The starting design is an antibody Fv that sits over a short helix and the following loop of its target, a SpoVT-AbrB domain-containing protein from Methanosarcinaceae.

Target sequence: MIRTKNGFIIDPEIESYIMENKKDFRVCTTCGGPVIVPTELKPAKPSDIKIEIGDNVLYVSKIQARYLRRFDKFMLEQYRNSPLCSIG

Starting design: VH: EVQLVESGGGLIQPGGSLRLSCSASEFTSNNYRETWVRQAPGKGLEWVSIILIDGVTSYADSVKGRFSISRDDSRNTLYLQMNSLRAEDTAVYYCARNEYDGNSPDTGGYRIIWGQGTMVTVSS VL: QSALTQPPSASGSPGQSVTISCTGTRSDVEDDDDVSWYQQHPGKAPKLIISEYNKRPSGVPARFSGSKSGNRASLTVSGLQTEDEADYYCSSYNYDSISIVFGTGTKVTVL

In silico complex, binder last:
């Protein structure tokens, strides 16, 4: 697990995924728990916490930061088998 | 409706130990965090400790190294282990659960459930 | 751990409005969207009355409202009633240190 400057703990697979995709991502909440999605799908907010990963950013909402500091690989979309429950 | 009930308070001598428990009446699938908050007689609220849903913990400086927060998810019970107790630890101890219940991760929406408190008295 | 600053007391007659300030450092109030307010009657546990600086939980009367400007949050109790006589605390979450801070508390008296 990788510890960031702002005190988050991140699975190295998340770091690798973001660096390989070469784009920005955001941590979001779903009915199935937290998920990491591209900022094209869920735009970052000005208030989001920024985690620098190579030339890219993982954004964390202040809502998420109230409840979570550890991000595991199962937050990556490739490990999810169900659609997001907040479709509306 | 979720209810929280604290137990384990009592009278203890300085240097002693107590373990507080906080039992929740229901499981939740929502994101949540749990805290211990204390209130000395005639005083305001003072944060003691927090545990996040992922198990990350934090403590007030006044209790760091002496108190330990933990959770047993199988019993839906929160604990506070208090060691090396001092007179200034005398207080009513509350547990509280902050449950995030929004349908959107960006809009917020939480509620806080408080227990009724358990009294800890540290005196010779 | 620093406390958020509140006036020690506030008072009003029935039907009037009372506003309570909660002032912290910029990191405790201005940068944190999670400022909450609690009401506590004597001998009772605190009760959440405002979350996220201006959101009112279900079951809380509409006469309670909150706002934030700069490093200051405010709770307003309009149409003051005798049951509003209680202690009020603001609180914020510091995501950098993973900590909660409470305000110093305000005793509201209904005259």
């Amino acid at each position: 697990m990788i510890r960031t400057k702002n005190g988050f703990i991140i699975d190295p697979e998340i770091e690798s995924y973001i660096m390989e995709n070469k784009k920005d991502f955001r941590v979001c909440t779903t009915c199935g728990g937290p998920v990491i999605v591209p900022t094209e799908l869920k735009p970052a907010k000005p208030s989001d916490i920024k985690i620098e990963i190579g030339d890219n950013v993982l954004y964390v909402s202040k809502i998420q930061a109230r409840y979570l500091r550890r991000f595991d690989k199962f937050m990556l979309e490739q490990y999810r088998n169900s659609p997001l429950c907040s479709i509306g | 409706e979720v209810q929280l009930v604290e137990s384990g308070g009592g009278l203890i001598q300085p240097g002693g130990s107590l373990r507080l428990s906080c039992s929740a009446s229901e499981f939740t699938s929502n994101n949540y965090r749990e805290t211990w908050v204390r209130q000395a007689p005639g005083k305001g609220l003072e944060w003691v400790s927090i545990i996040l849903i992922d198990g990350v913990t934090s403590y007030a400086d006044s209790v760091k190294g002496r108190f330990s927060i933990s959770r047993d998810d199988s019993r839906n019970t929160l604990y506070l282990q208090m060691n090396s107790l001092r007179a200034e630890d005398t207080a009513v101890y509350y547990c509280a659960r902050n449950e995030y219940d929004g349908n959107s991760p960006d809009t917020g929406g939480y509620r806080i459930i408080w227990g009724q408190g358990t009294m800890v008295t540290v005196s010779s | 751990q620093s406390a958020l600053t509140q006036p020690p007391s506030a008072s009003g007659s029935p039907g009037q409005s009372v506003t309570i300030s909660c002032t912290g450092t910029r990191s405790d109030v201005e940068d944190d969207d999670d400022v909450s307010w609690y009401q506590q009657h004597p001998g009772k546990a605190p009760k959440l009355i405002i979350s996220e600086y201006n959101k009112r939980p279900s079951g809380v009367p509409a006469r309670f409202s909150g706002s934030k400007s700069g490093n200051r949050a405010s709770l307003t109790v309009s149409g003051l009633q005798t049951e509003d006589e209680a202690d009020y605390y603001c609180s914020s979450y510091n995501y950098d240190s993973i900590s909660i801070v409470f305000g110093t508390g305000t005793k509201v008296t209904v005259l």

Residues are numbered sequentially along each chain. Heavy-chain loops surround the target's Tyr67 and reach along to its Arg70, while light-chain loops meet its Lys62, Arg66 and Arg69. Every structure and binding effect here is a computed prediction, not a measurement.

## Step 1: Light-chain 93 and 95

Do light-chain Tyr93Phe and Tyr95Leu together gain or lose affinity? They are predicted to gain it, and become the current lead.

Both sit in CDR-L3. Phe93 gives up a hydrogen bond to the backbone of target Ala65 but stays against Arg66. Leu95 trades target Ile49 for Ala65 and Arg66, keeping Lys62 and a backbone hydrogen bond to Arg69. Nonpolar contact may suit this helix face, though neither edit is tested alone.

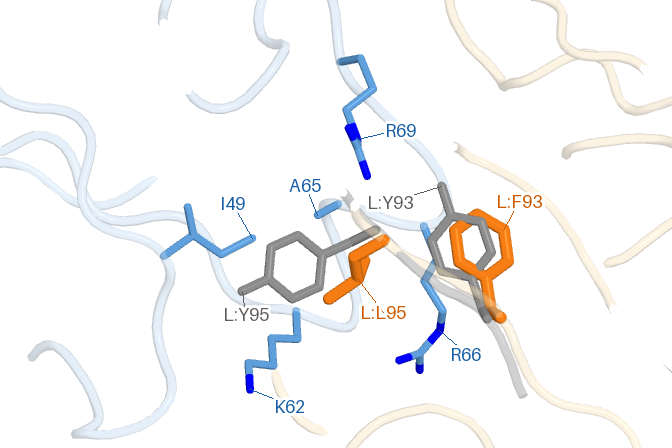
Light-chain Tyr93Phe and Tyr95Leu near target Ala65 and Arg66, with old side chains gray, new ones orange and target residues blue. Only one of the repeated predictions is pictured each time, with dashes for its possible hydrogen bonds; the discussion ignores those that don't recur across predictions.

## Step 2: Heavy-chain 31

Should we prioritize heavy-chain Asn31Leu? Yes, predicted binding rises, and the edit is carried forward.

In CDR-H1, Asn31 only grazes target Thr30 and Cys31, whereas leucine rests against target Tyr67. Covering that ring with a hydrophobic side chain seems to outweigh the loss of a salt bridge from light-chain Asp34 to target Arg66.

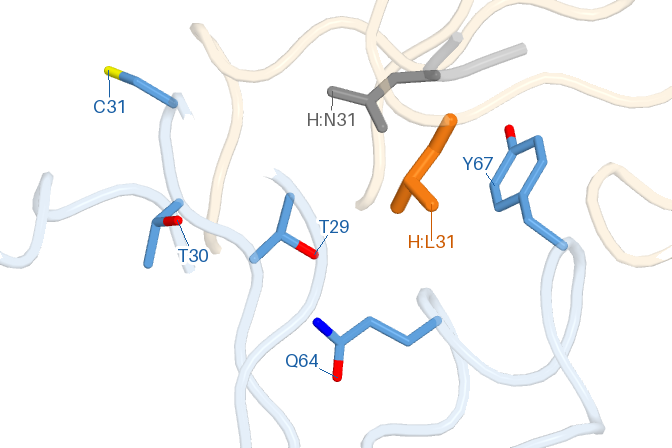
Heavy-chain Asn31Leu beside target Thr30, Cys31 and Tyr67.

## Step 3: Heavy-chain 33

Is heavy-chain Arg33Tyr a stronger binder? No, it is predicted to be far weaker, and is dropped.

Arg33 lies against target Tyr67 and hydrogen-bonds to the backbone of Arg66, which tyrosine merely brushes. The binder shifts, and heavy-chain Ile53 loses its backbone hydrogen bond to target Tyr67. A rigid ring probably cannot copy arginine's flexible reach.

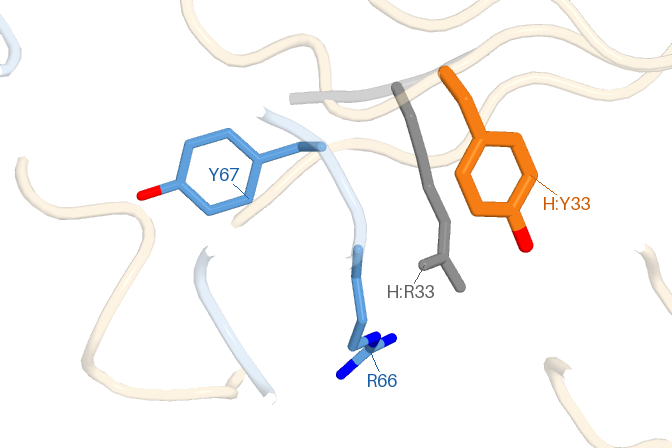
Heavy-chain Arg33Tyr with target Arg66 and Tyr67.

## Step 4: Heavy-chain 32

Does heavy-chain Tyr32Met reduce binding? Yes, the prediction says it does, so Tyr32 stays.

Methionine makes fuller contact with target Tyr67 than tyrosine does, and light-chain salt bridges to target Arg66 appear. But heavy-chain Leu31, Arg33 and Ile53 each lose an interaction with target Tyr67. The new contact apparently displaces more useful ones.

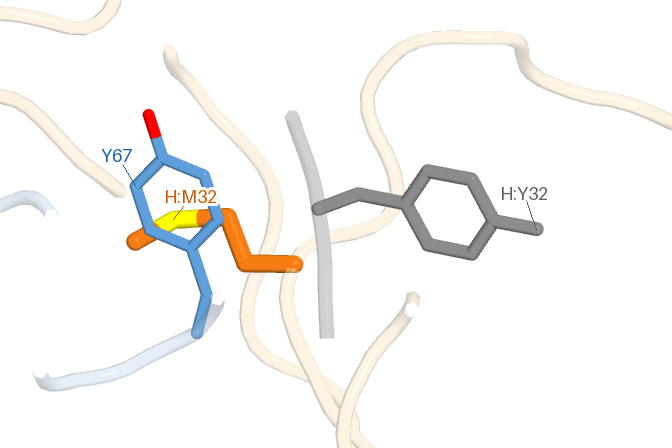
Heavy-chain Tyr32Met next to target Tyr67.

## Step 5: Heavy-chain 33 and light-chain 93

Is affinity gained or lost with heavy-chain Arg33Lys and light-chain Phe93Leu? Much is predicted to be lost, and neither is kept.

Leu93 still meets target Arg66. Lys33 retains the positive charge and the contact with target Tyr67, but misses the hydrogen bond to Arg66's backbone. Tyrosine misses it too, making that bond a suspect, although the smaller light-chain residue may contribute.

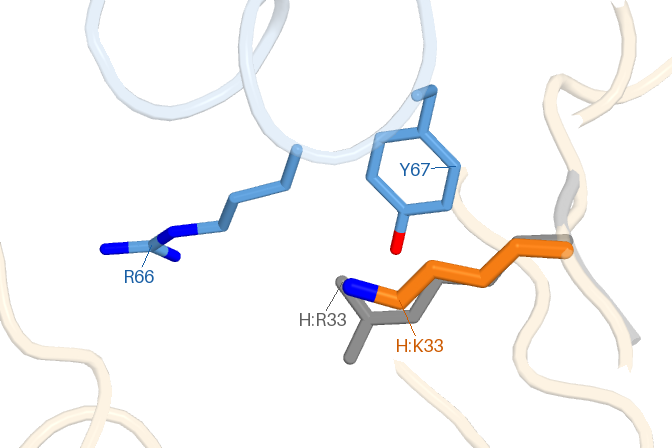
Heavy-chain Arg33Lys with target Arg66 and Tyr67.

## Step 6: Heavy-chain 54 and light-chain 95

Do heavy-chain Asp54Phe and light-chain Leu95Phe deserve priority? Yes, predicted binding rises sharply, and this pair becomes the current lead.

In CDR-H2, Asp54 hydrogen-bonds to the backbone of target Arg69 and Arg70. Phenylalanine surrenders those bonds and settles among target Pro34, Arg70, Asp72 and Met75. Phe95 keeps leucine's contacts and adds packing against target Ile49 and Arg69. Nearby, heavy-chain Leu31 reaches target Pro34 and Gln64, and heavy-chain Ser29 bonds to the backbone of target Cys31. Both rings plausibly bury more nonpolar surface, but their shares cannot be separated.

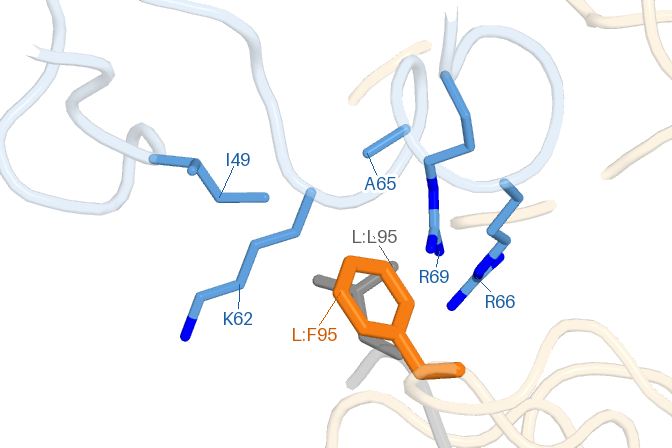
Light-chain Leu95Phe among target Ile49, Lys62, Ala65, Arg66 and Arg69.

## Step 7: Heavy-chain 54 and 100

Do heavy-chain Phe54Asp and Tyr100Phe make a stronger binder? No, the modelled binding is much weaker, and the current lead stands.

In CDR-H3, Phe100 preserves the contacts with target Ile63 and Tyr67 and adds a backbone hydrogen bond to the latter. Asp54 recovers its old hydrogen bonds but leaves target Pro34, Asp72 and Met75. Vacating that patch looks the likelier cost.

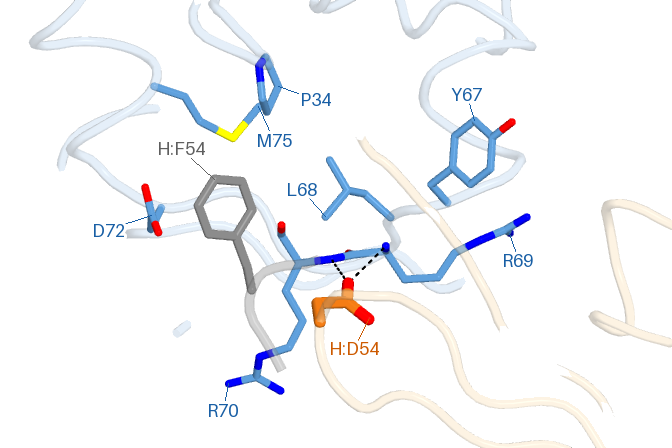
Heavy-chain Phe54Asp near target Pro34, Arg69, Arg70 and Met75.

## Step 8: Light-chain 95

Does light-chain Phe95Tyr reduce binding? Yes, predicted binding drops steeply, so Phe95 remains.

The variant cannot be placed reliably on the target. An added hydroxyl might fit poorly in the phenylalanine's site between target Ile49 and the helix. Yet the starting design accommodates tyrosine here, so any penalty probably depends on the surrounding edits.

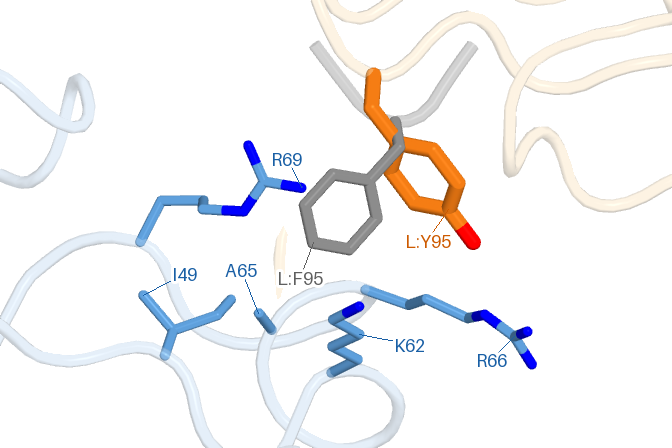
Light-chain Phe95Tyr, overlaid on the earlier pose, near target Ile49, Lys62 and Arg66.

## Step 9: Heavy-chain 54 and 101

Do heavy-chain Phe54Asp and Asp101Asn gain or lose affinity? They are predicted to lose a great deal, and are discarded.

Asp101 has no stable target contact, and asparagine just skims target Ile87. Asp54 again abandons target Pro34 and Met75, while heavy-chain Ser29 and Leu31 lose the contacts gained in step 6. Seeing this with different partner edits strengthens the case for Phe54.

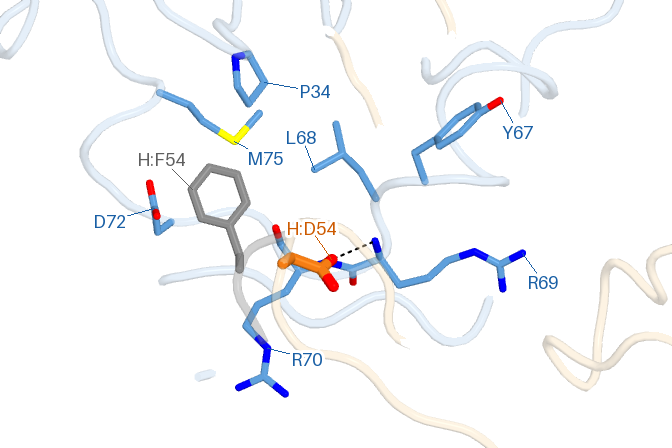
Heavy-chain Phe54Asp with target Pro34, Leu68, Arg70 and Met75.

## Step 10: Heavy-chain 106

Is heavy-chain Asp106Asn worth prioritizing? Not particularly: predicted binding is about the same, and Asp106 stays.

This CDR-H3 aspartate pairs with target Arg26 in the starting design, but has no lasting contact in the current lead. Asparagine has none either, which may explain why removing the charge matters little.

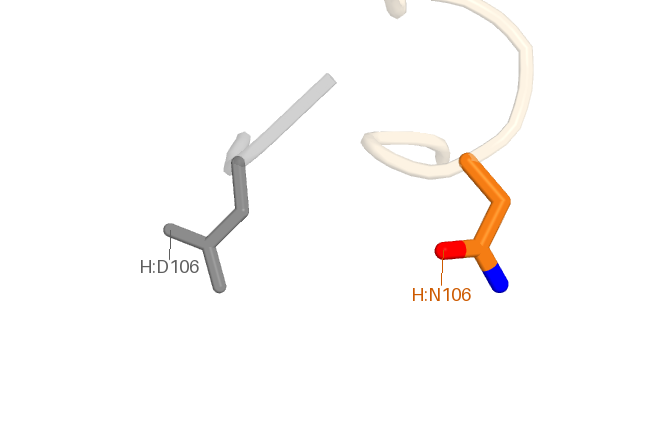
Heavy-chain Asp106Asn, with the old binder overlaid on the new pose and no target residue close enough to draw.

## Step 11: Light-chain 93 and 98

Is the variant with light-chain Phe93Asp and Ile98Asp a stronger binder? No, it is computed to be weaker, and is set aside.

Asp98 stays against target Arg69 and adds a salt bridge, but Asp93 largely loses touch with target Arg66. Arginine offers a flat tip and a hydrocarbon stem as well as charge, and covering those may be worth more here than another ion pair.

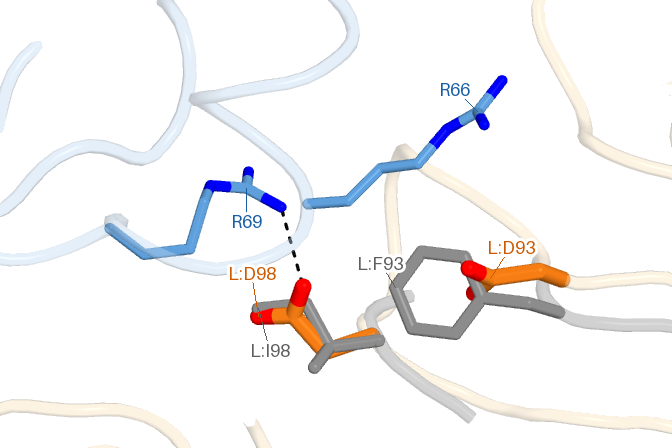
Light-chain Phe93Asp and Ile98Asp facing target Arg66 and Arg69.

## Step 12: Heavy-chain 32 and light-chain 32

Do heavy-chain Tyr32Ser and light-chain Asp32Ala reduce binding? Yes, severely in the prediction, so neither is adopted.

No dependable complex emerges. In the current lead, light-chain Asp32 forms a salt bridge with target Lys62, which alanine cannot make. Heavy-chain Tyr32 hardly meets the target but might support its own loop. Either loss could be responsible.

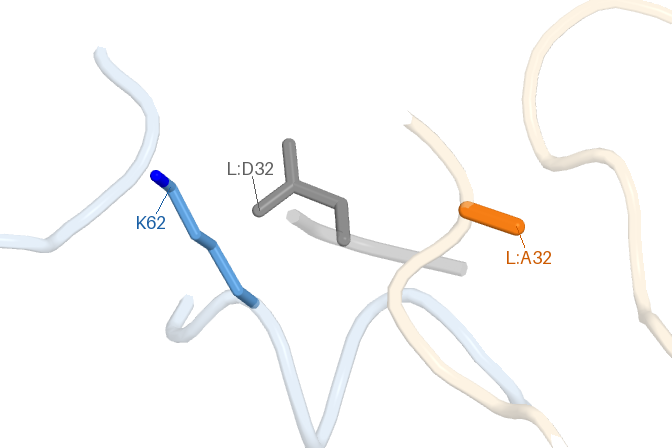
Light-chain Asp32Ala, overlaid on the earlier pose, beside target Lys62.

## Step 13: Heavy-chain 52 and light-chain 32

What happens to affinity with heavy-chain Leu52Gly and light-chain Asp32Glu? It is predicted to fall a long way, leaving the current lead unchanged.

The binder's position becomes uncertain. Glycine removes the side chain that spans target Tyr67 and Arg69 and may loosen CDR-H2. Glutamate keeps the charge facing target Lys62, but its extra length could also matter.

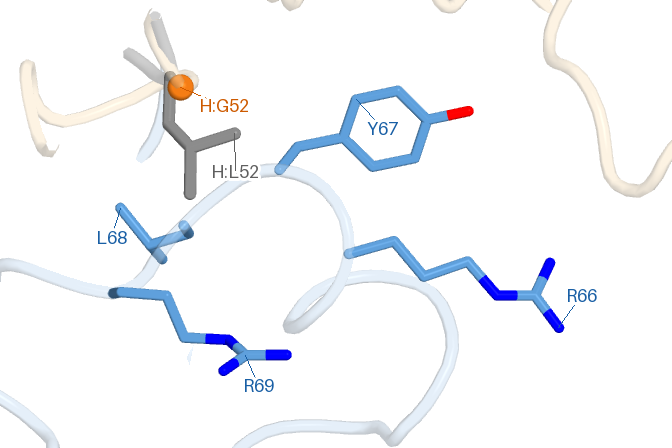
Heavy-chain Leu52Gly, overlaid on the earlier pose, near target Tyr67 and Arg69.

## Step 14: Heavy-chain 52 and 56

Should we prioritize heavy-chain Leu52Ile with Val56Ile? No, predicted binding falls heavily, and both are left behind.

The original residues both touch target Arg69, with Leu52 also against Tyr67. The variant has no trustworthy pose to explain the drop. Since both edits stay hydrophobic, shape is a possible cause: isoleucine branches earlier than leucine and is larger than valine.

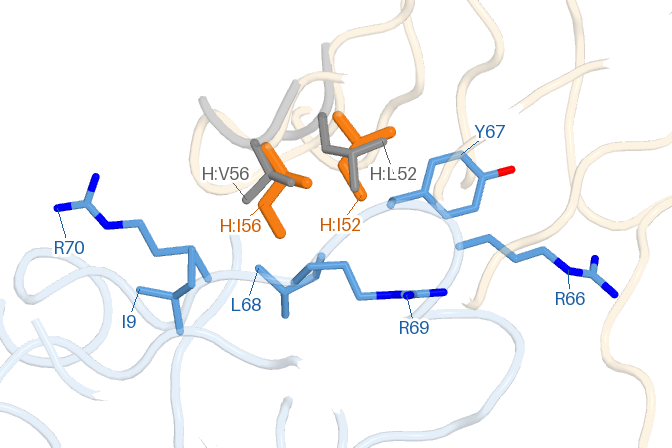
Heavy-chain Leu52Ile and Val56Ile, overlaid on the earlier pose, near target Tyr67, Arg69 and Arg70.

## Step 15: Heavy-chain 29 and 31

Do heavy-chain Ser29Gly and Leu31Thr give a stronger binder? No, a far weaker one is predicted, and it is not kept.

Ser29's hydrogen bond to target Cys31 disappears, as do Leu31's contacts with target Thr29, Pro34, Gln64 and Tyr67. The binder moves, pulling heavy-chain Tyr100 off target Ile63 and Tyr67. These smaller residues seem unable to anchor CDR-H1.

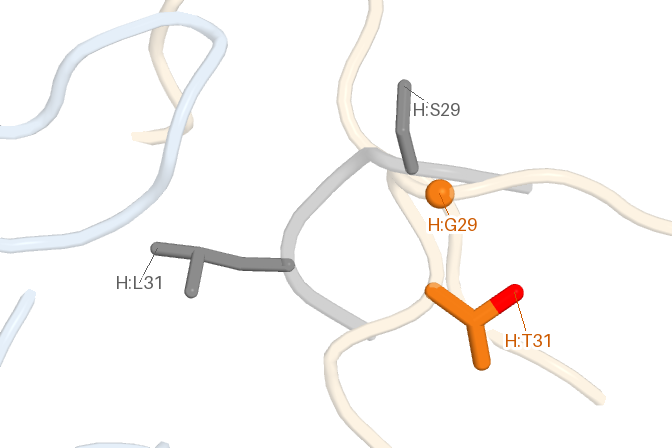
Heavy-chain Ser29Gly and Leu31Thr, with the old binder overlaid on the new pose and no target residue near enough to show.

## Step 16: Heavy-chain 52 and light-chain 52

Do heavy-chain Leu52Asp and light-chain Glu52Gln reduce binding? Yes, the computed loss is large, and the current lead holds.

The modelling settles on no clear arrangement. Aspartate would put a charge where leucine covers target Tyr67, while glutamine removes the charge behind CDR-L2's salt bridge to target Arg66. Both are plausible costs.

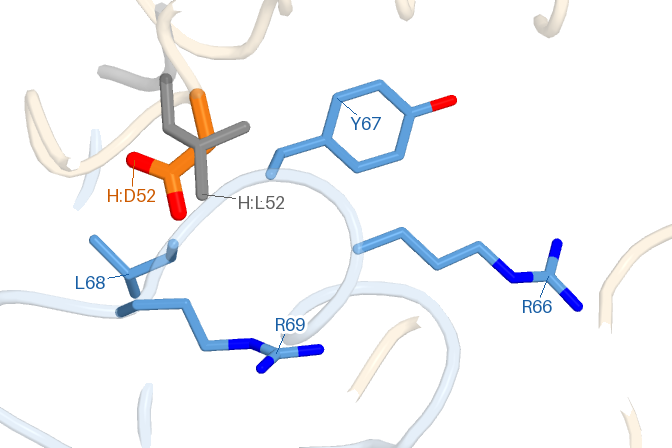
Heavy-chain Leu52Asp, overlaid on the earlier pose, beside target Tyr67 and Arg69.

## Step 17: Heavy-chain 54 and 106

Do heavy-chain Phe54Trp and Asp106Asn gain or lose affinity? A large loss is predicted, so the pair is dropped.

No convincing pose is found. Asp106Asn alone changes little in step 10, which points to tryptophan. Its larger ring system may not fit the site by target Pro34 and Met75.

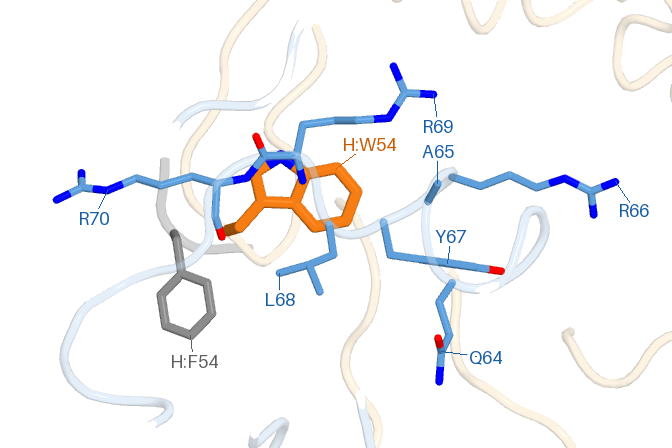
Heavy-chain Phe54Trp, overlaid on the earlier pose, near target Leu68, Arg69 and Arg70.

## Step 18: Heavy-chain 100

Does heavy-chain Tyr100His merit priority? No, predicted binding falls sharply, and Tyr100 stays.

Tyrosine lies against target Ile63 and Tyr67. With histidine the docking is too uncertain to read, but a smaller, more polar ring would probably cover this hydrophobic surface less well.

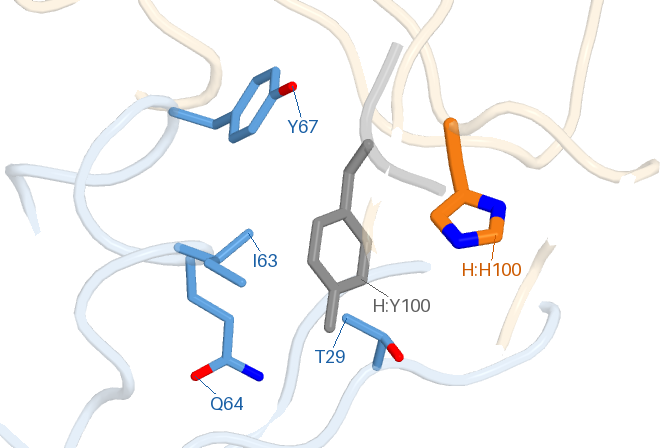
Heavy-chain Tyr100His, overlaid on the earlier pose, near target Ile63 and Tyr67.

## What this target wants

The best design is the one from step 6, with a confidently modelled interface and far better predicted binding than the start. It carries heavy-chain Asn31Leu and Asp54Phe, plus light-chain Tyr93Phe and Tyr95Phe.

Final design: VH: EVQLVESGGGLIQPGGSLRLSCSASEFTSNLYRETWVRQAPGKGLEWVSIILIFGVTSYADSVKGRFSISRDDSRNTLYLQMNSLRAEDTAVYYCARNEYDGNSPDTGGYRIIWGQGTMVTVSS VL: QSALTQPPSASGSPGQSVTISCTGTRSDVEDDDDVSWYQQHPGKAPKLIISEYNKRPSGVPARFSGSKSGNRASLTVSGLQTEDEADYYCSSFNFDSISIVFGTGTKVTVL

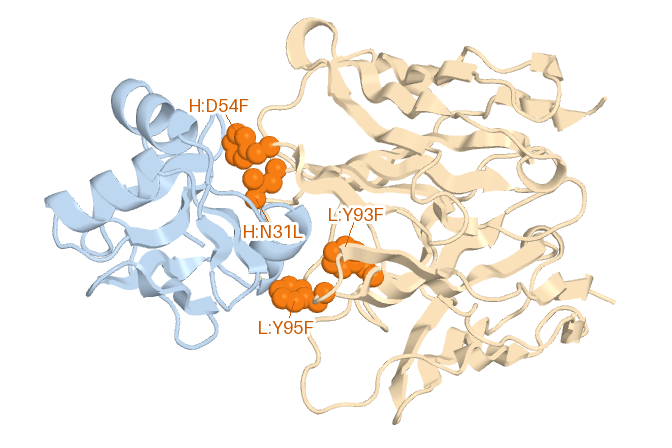
The whole final complex, with the target pale blue, the binder pale orange and side chains that differ from the start as orange spheres.

The predictions favor closely fitted nonpolar side chains around target Tyr67, supplied by heavy-chain Leu31, Leu52 and Tyr100. They also favor phenylalanine at heavy-chain 54, by target Pro34 and Met75, and at light-chain 93 and 95, along the helix.

The favored design keeps specific polar links too. Heavy-chain Ser29, Arg33 and Ile53 bond to the target backbone, while light-chain Asp32 and Glu52 pair with target Lys62 and Arg66. Their individual worth is less certain, as most change only alongside other edits and Ile53 is never edited.

The predictions argue against swapping hydrophobic contacts for acids just because the target displays arginines, shrinking the residues around its Tyr67, or assuming similar side chains are interchangeable. Even a single hydroxyl at light-chain 95 carries a large predicted cost.